Mutating a minibinder against a Desulfovibrio plasmid stabilization protein

The target is a plasmid stabilization protein from Desulfovibrio.

Target sequence: MKVVWTEAADTDRERIVLFIAADNPHAAIELDALFTAAADSLAALPFRGRIGRVAGTRELVVHKNYILVYGHDALRATLYIKAVVHAALQYPPESVAPDRP

Starting binder sequence: SEERERERERRERRELIMLLLTLIAFFDDFEEIIKSDDEDPEFKALVKELLTPEVVSFIKSVQKNPRNKNLEQLKYAAEKLKEIHDPIEAAKAQ

A model of the two together, with the target as the first chain:
Amino acid sequence: MKVVWTEAADTDRERIVLFIAADNPHAAIELDALFTAAADSLAALPFRGRIGRVAGTRELVVHKNYILVYGHDALRATLYIKAVVHAALQYPPESVAPDRP
Amino acid sequence: SEERERERERRERRELIMLLLTLIAFFDDFEEIIKSDDEDPEFKALVKELLTPEVVSFIKSVQKNPRNKNLEQLKYAAEKLKEIHDPIEAAKAQ
Repeated sequence: MKVVWTEAADTDRERIVLFIAADNPHAAIELDALFTAAADSLAALPFRGRIGRVAGTRELVVHKNYILVYGHDALRATLYIKAVVHAALQYPPESVAPDRP
Repeated sequence: SEERERERERRERRELIMLLLTLIAFFDDFEEIIKSDDEDPEFKALVKELLTPEVVSFIKSVQKNPRNKNLEQLKYAAEKLKEIHDPIEAAKAQ
């Protein structure tokens, strides 16, 4: 299975990395590596993320503050990273099933 | 084909930005590498080639004002690195 980053997701990724780099270039480099590793892991584990807020997507928490939004195109055997978002801004307040461990 | 070309361009742009961030983050370490007798001579030569006076001046300006780095300055520096890198790669491909 192939993993492809959309233009929108690349833009999100770059914006986040450069925002962090303004204060800490080392942390920005490490975070970008975490995005890469997390996205690549989805090729083998496409259901690792929770069901996303947008129909047809899933969401994987990469770092406590960041989420990869992705979808699977089974016809093309391709997983698309559609967005990278800050967890606090994208977390739906009550779309989640009742709290369970 | 155009979609595949745009994907390649985005990947290349990201790689250049990450190279620039690495040079900024580890600038002092790279200067120590150039001075060291323990490092691979080919690696030292590559680091010297990437650390042109223009690039060094930009890195030092960013280090003075780390909170004021912006996307346009980083993009500009990455494109300057590409101008150096692309001719070298073209010559090697002959």

Every structure and every effect on binding described here is computed, not measured.

What do the binder mutations R10G and I17K do to the strength of the starting complex?

Prediction: Nothing notable, so the starting design stays. Glycine gives up R10's salt bridge to target D10, hydrogen bond to the target's W5 backbone and packing against target E7. The pose shifts, and binder K17 takes over from binder R13 in pairing with target E14, while binder L21 gains contact with target P25 and A28. Gains may offset losses.

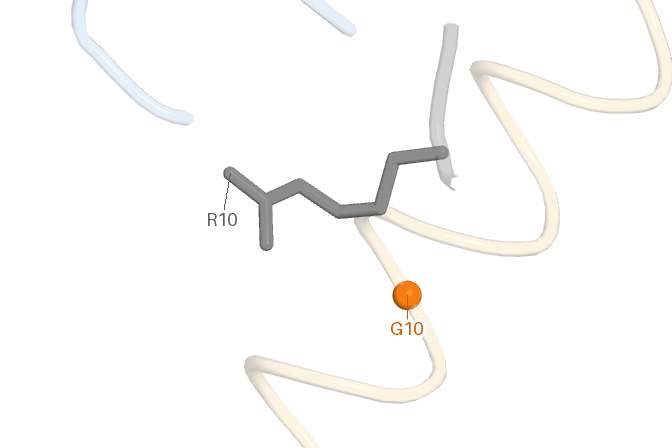
R10G, with the old binder laid onto the new pose, the old side chain gray and the new one orange; target residues, blue in close-ups, are too distant to appear. Each close-up shows one of several predicted models, with close polar atoms joined by dashes; the text goes by what most predictions agree on, which may be fewer bonds.

Tighter or looser binding after R10Y, R13K and L71W?

Prediction: Much looser, and the variant has no reliable placement on the target. Binder R10 and R13 normally pair with target D10 and E14, and binder L71 rests against target L18. Lost charge or added bulk could be responsible, but the mutations cannot be separated.

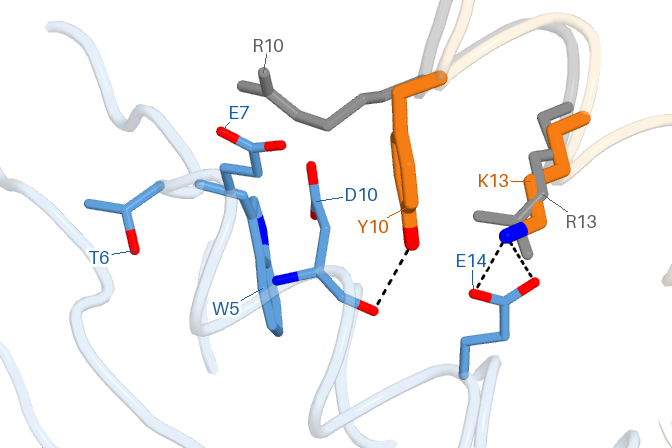
R10Y and R13K, with target W5, E7, D10 and E14.

Is R13G likely to hurt the interaction with the target?

Prediction: Yes, it likely hurts. Glycine cannot keep the salt bridge to target E14, and binder R10 also loses its hydrogen bond to the target's W5 backbone. The charge pair probably matters, though glycine may also make the binder's first helix less stable.

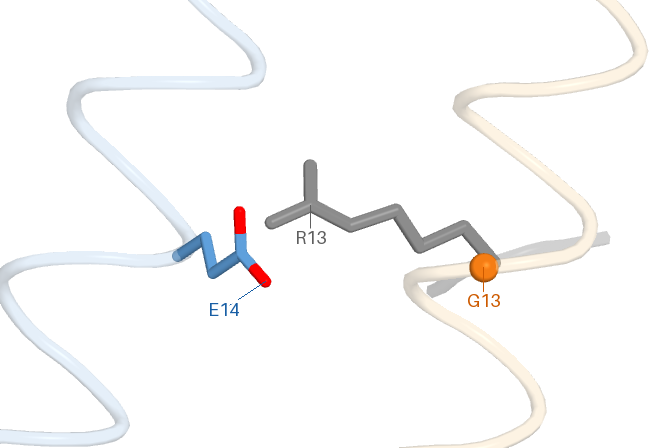
R13G, with target E14.

What do R67S and L71V do to the strength of the complex?

Prediction: Very little, and neither is kept. Binder R67 has no consistent partner, and serine only grazes target A22. Valine at binder position 71 still meets target L18, suggesting that a smaller hydrophobic side chain can serve there.

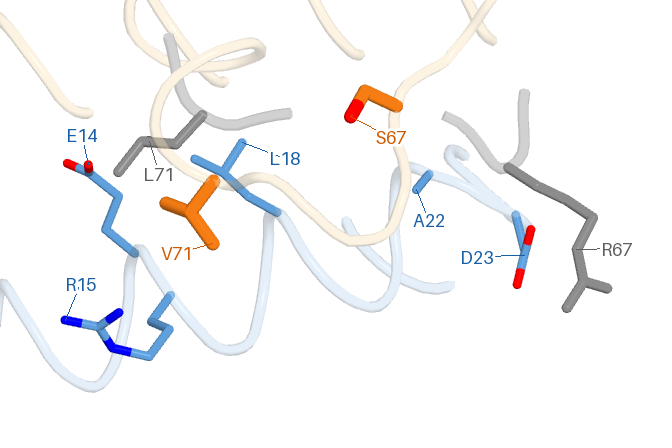
L71V and R67S, with target E14, R15, L18, A22 and D23.

Tighter or looser binding after E7D, R67K and K69P?

Prediction: Far looser, with no dependable binding arrangement. In the starting design, binder E7 and R67 make little contact, while K69, in a binder loop, lies against target A22 and hydrogen-bonds to the target's A21 backbone. Proline cannot donate that bond and restricts the loop, which may contribute.

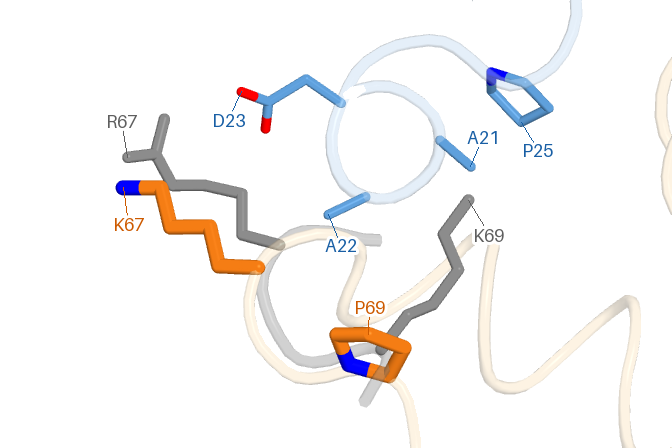
K69P and R67K laid onto the earlier design's pose, with target A21, A22, D23 and P25.

Could you tell me whether T22W is likely to hurt the interaction?

Prediction: Yes, it probably does. Tryptophan packs against target I29, which threonine only brushes, but the backbone hydrogen bond between binder A25 and target H26 disappears. The large ring may gain its contact by disturbing the fit one helical turn away.

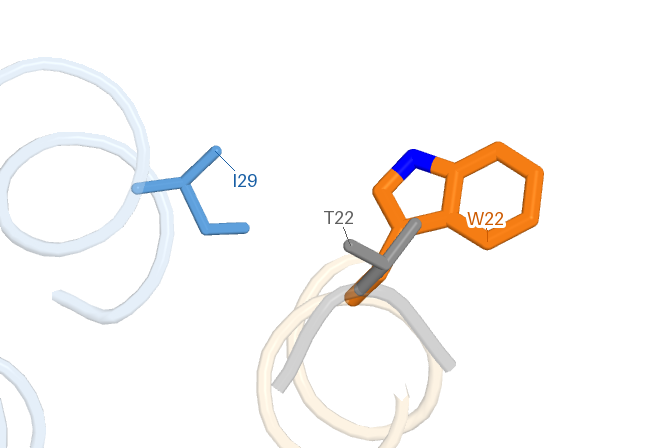
T22W, with target I29.

What do R10S, R14Q and K75L do to the strength of the complex?

Prediction: They weaken it greatly, leaving the binder's position uncertain. Binder R10 and R14 supply salt bridges to target D10 and D32 in the starting design, and binder K75 skims target E14. Removing so much positive charge opposite acidic residues is a plausible cause.

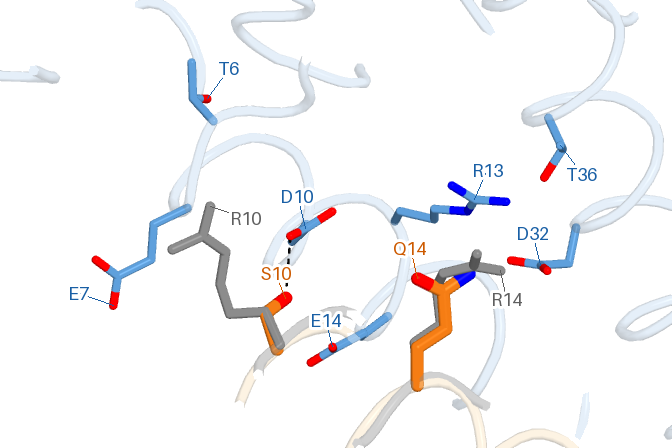
R14Q and R10S, with target E7, D10, R13, E14 and D32.

Tighter or looser binding after R67K alone?

Prediction: Neither, really, and the starting design remains the best design so far. Neither arginine nor lysine holds a lasting contact here. This suggests that the earlier loss with E7D, R67K and K69P involves at least one of the other two mutations.

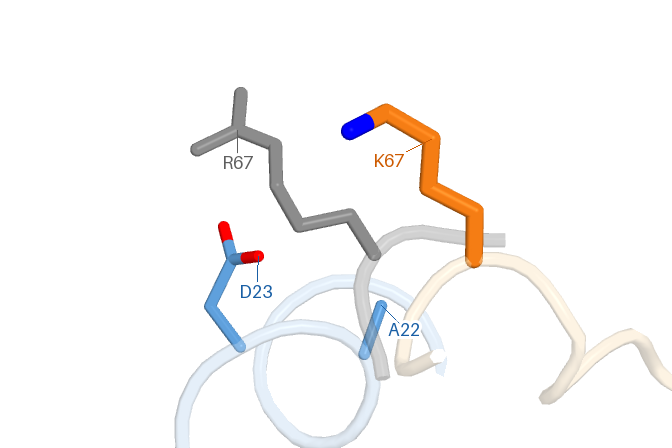
R67K, with target A22 and D23.

Are E7D, R10V and K69E likely to hurt the interaction?

Prediction: Yes, severely, and no convincing pose emerges. Valine cannot reproduce binder R10's salt bridge to target D10, nor can glutamate donate binder K69's hydrogen bond to the target's A21 backbone. A more negative binder may also suit this acidic surface poorly.

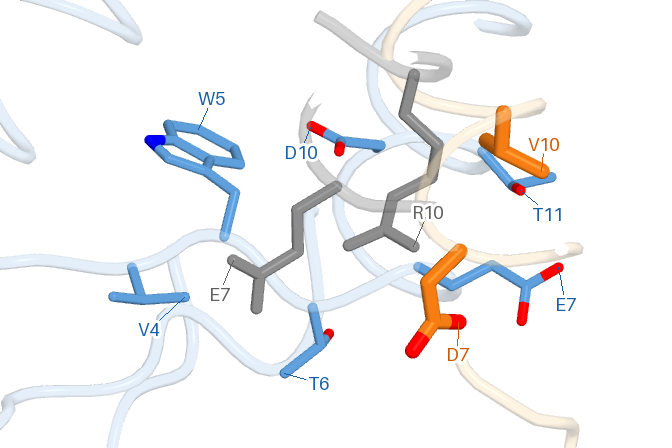
R10V and E7D, with target V4, W5, E7 and D10.

What does I24L do to the strength of the complex?

Prediction: It strengthens it, making this variant the best design so far. Both side chains lie against target P25, and the gains appear elsewhere: binder I17 reaches target L18, binder L71 meets target R15, and binder L74 meets target A21. Leucine branches farther from the backbone and generally suits helices better, so it may let the surfaces settle together.

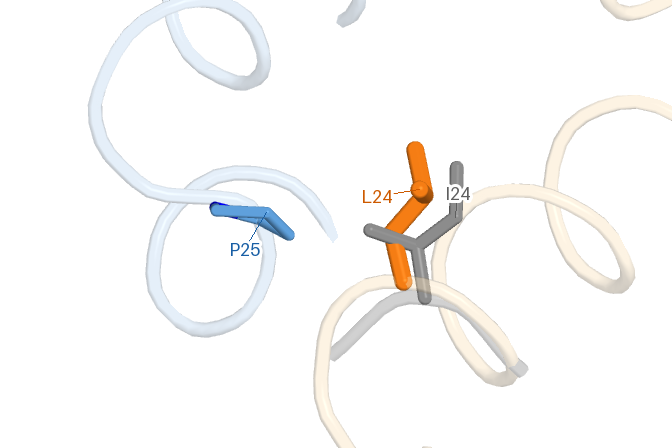
I24L, with target P25.

Tighter or looser binding after adding I17N and L21G?

Prediction: Much looser, with no well-defined complex. In the best design so far, binder I17 covers target E14 and L18, and binder L21 covers target A21 and I29. A polar asparagine and a glycine probably strip away the hydrophobic middle of the interface.

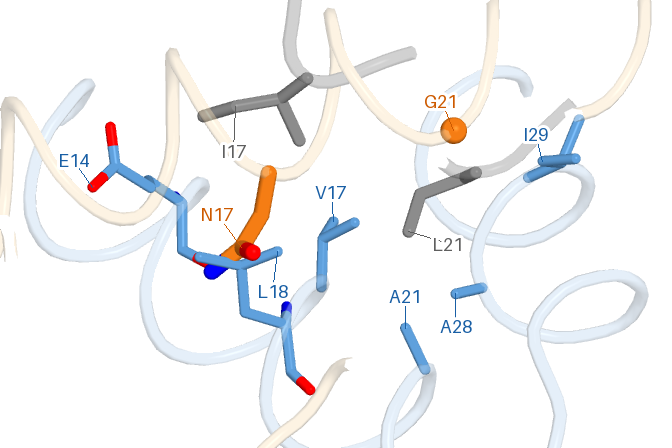
L21G and I17N laid onto the earlier design's pose, with target E14, L18, A21 and I29.

Would you expect E3R, D28Q and R67A to hurt the interaction?

Prediction: No, they should help greatly, and all three join I24L in the best design so far. Binder D28 has no stable contact, whereas Q28 lies against target P25 and H26 and hydrogen-bonds to target N24 and the H26 backbone. Its longer, neutral side chain can both donate and accept hydrogen bonds, which may suit this site. Binder R3 stays unengaged, and binder A67 grazes target E14 and L18.

The pose also shifts. Binder D29 gains a hydrogen bond to target H26, and binder Q63 bonds to the target backbone at A21 and A22, while binder R10, M18 and L21 lose some packing. The contacts point toward D28Q, but no variant tests it alone.

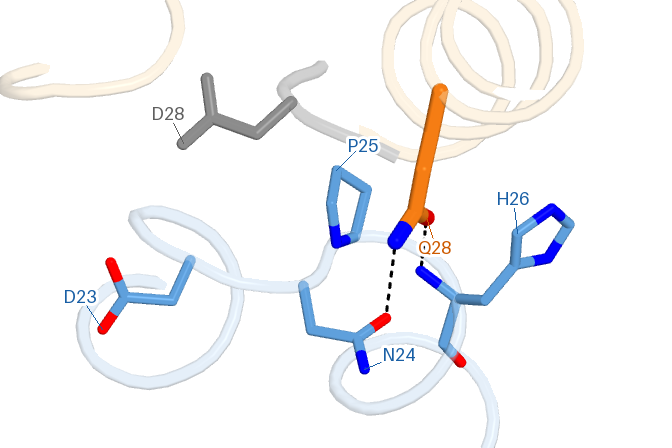
D28Q, with the old binder laid onto the new pose, beside target D23, N24, P25 and H26.

What do R14E and Q28L do to the strength of the complex?

Prediction: They weaken it sharply, and the binder cannot be placed with confidence. R14E puts a negative charge where arginine pairs with target D32. Q28L removes the amide that bonds to target N24 and H26. Either change could be costly.

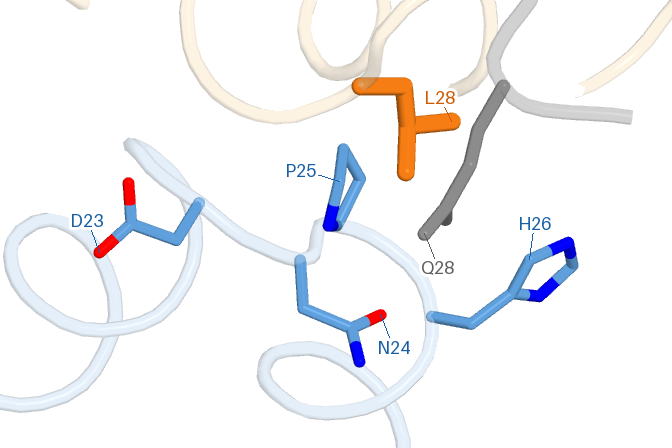
Q28L laid onto the earlier design's pose, with target D23, N24, P25 and H26.

Tighter or looser binding after R10F, A25M and Q28W?

Prediction: Far looser, without a trustworthy pose. The aromatic rings replace side chains that make polar bonds to target D10, N24 and H26. Binder A25 sits close against target P25 and H26, so methionine may crowd that spot, although its share of the loss is unknown.

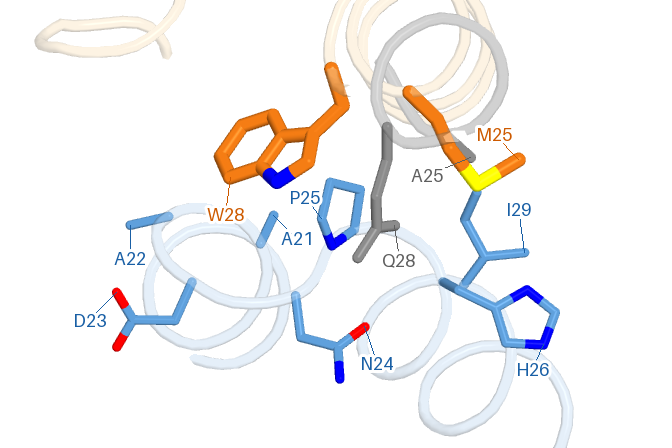
Q28W and A25M, with target N24, P25, H26 and I29.

Are R6K, M18N and D29N likely to hurt the interaction?

Prediction: Yes, they likely do. Binder R6 has a salt bridge to target E7 that lysine fails to keep, despite having the same charge. Binder M18's packing against target D32 and binder D29's hydrogen bond to target H26 both dwindle to glancing contacts. Reach and geometry appear to matter alongside charge.

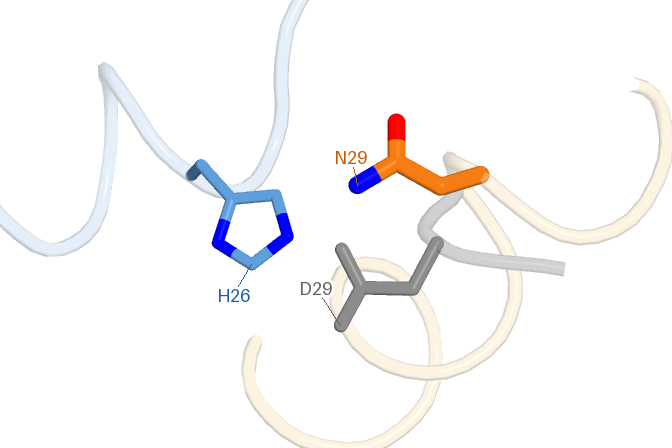
D29N, with target H26.

What do P66M and K69M do to the strength of the complex?

Prediction: They strengthen it, and both are carried forward into the best design so far. Binder position 66 touches target L18 as either proline or methionine. Binder K69 has no persistent contact by this stage, and neither does M69. The contacts do not explain the gain.

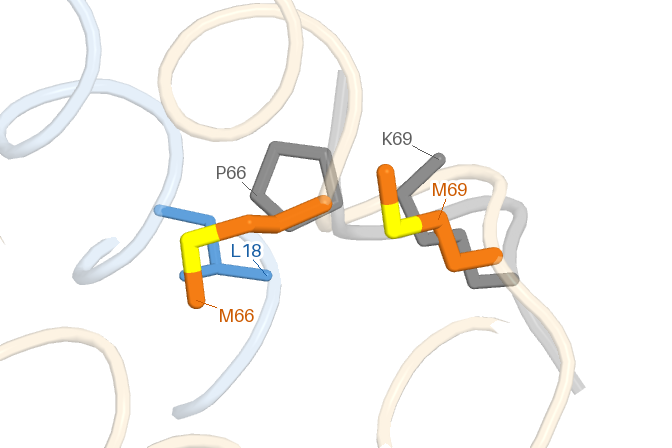
P66M and K69M, with target L18.

Tighter or looser binding after Q63K and K64Y?

Prediction: Neither, really, so the pair is left out. Binder K63 still touches target A22 but lacks glutamine's packing against target P25 and its hydrogen bonds to the target's A21 and A22 backbone. Binder Y64 sits more fully against target A22 than lysine does, perhaps compensating.

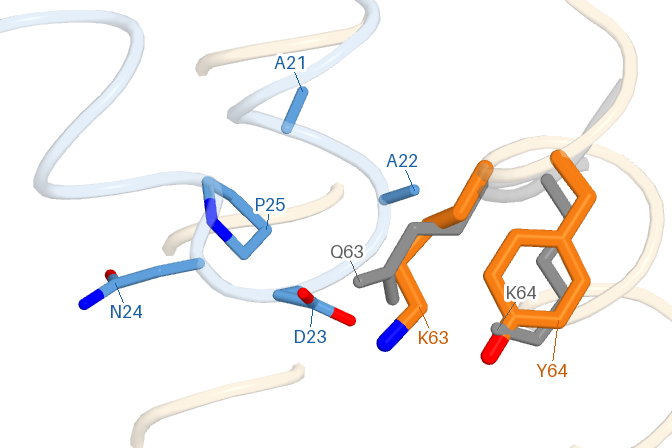
Q63K and K64Y, with target A21, A22, D23, N24 and P25.

Could you say whether R13Y and R14Q are likely to hurt the interaction?

Prediction: Yes, they likely hurt it. Binder Y13 still lies against target E14 but cannot form a salt bridge. R14Q removes a close approach to the like-charged target R13, but also the salt bridge to target D32. Binder I17 and M18 lose their packing against target E14 and D32, respectively. These losses seem to outweigh any relief from repulsion.

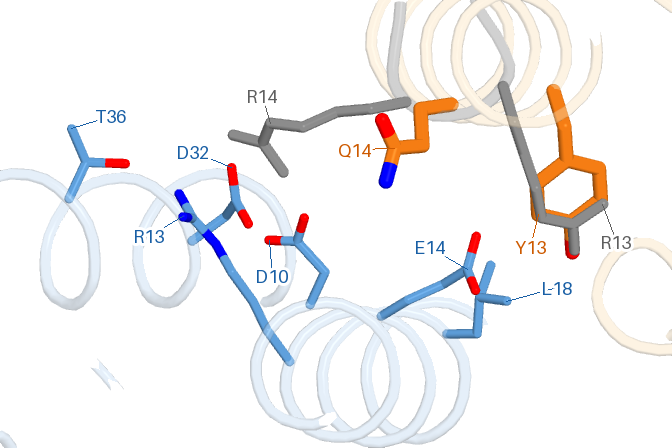
R14Q and R13Y, with target D10, R13, E14, L18 and D32.

Which design comes out best overall?

The variant carrying E3R, I24L, D28Q, P66M, R67A and K69M does. It is predicted to bind far better than the starting design, with a confidently modelled interface.

Final sequence: SERRERERERRERRELIMLLLTLLAFFQDFEEIIKSDDEDPEFKALVKELLTPEVVSFIKSVQKNMANMNLEQLKYAAEKLKEIHDPIEAAKAQ

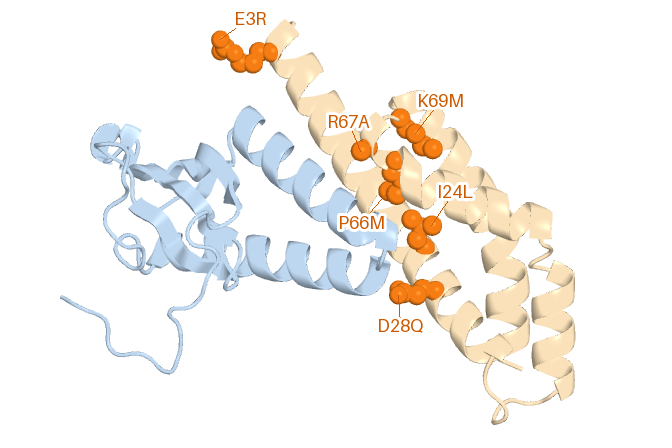
The whole final complex, with the target pale blue, the binder pale orange and the side chains that differ from the start as orange spheres.

What does this target want from a binder?

The predictions favor a helix that presents positive charge, then hydrophobic side chains, then hydrogen-bonding groups. Binder arginines 6, 10, 13 and 14 pair with target E7, D10, E14 and D32, respectively. Binder I17, M18, L21 and L24 cover target L18, D32, I29 and P25, with leucine preferred to isoleucine at 24. Next, the binder's small A25 and polar Q28 and D29 fit around target N24, P25 and H26. From the binder's third helix, Q63 bonds to the target backbone at A21 and A22, while nonpolar M66 and A67 rest against target L18.

The predictions argue against removing salt bridges without compensation, putting tryptophan at binder position 22, making binder positions 17, 18 and 21 polar or tiny, and placing large hydrophobic groups at 25 and 28. Of these preferences, only those at binder positions 13, 22 and 24 rest on single mutations; the others are inferred from modelled contacts and combined changes.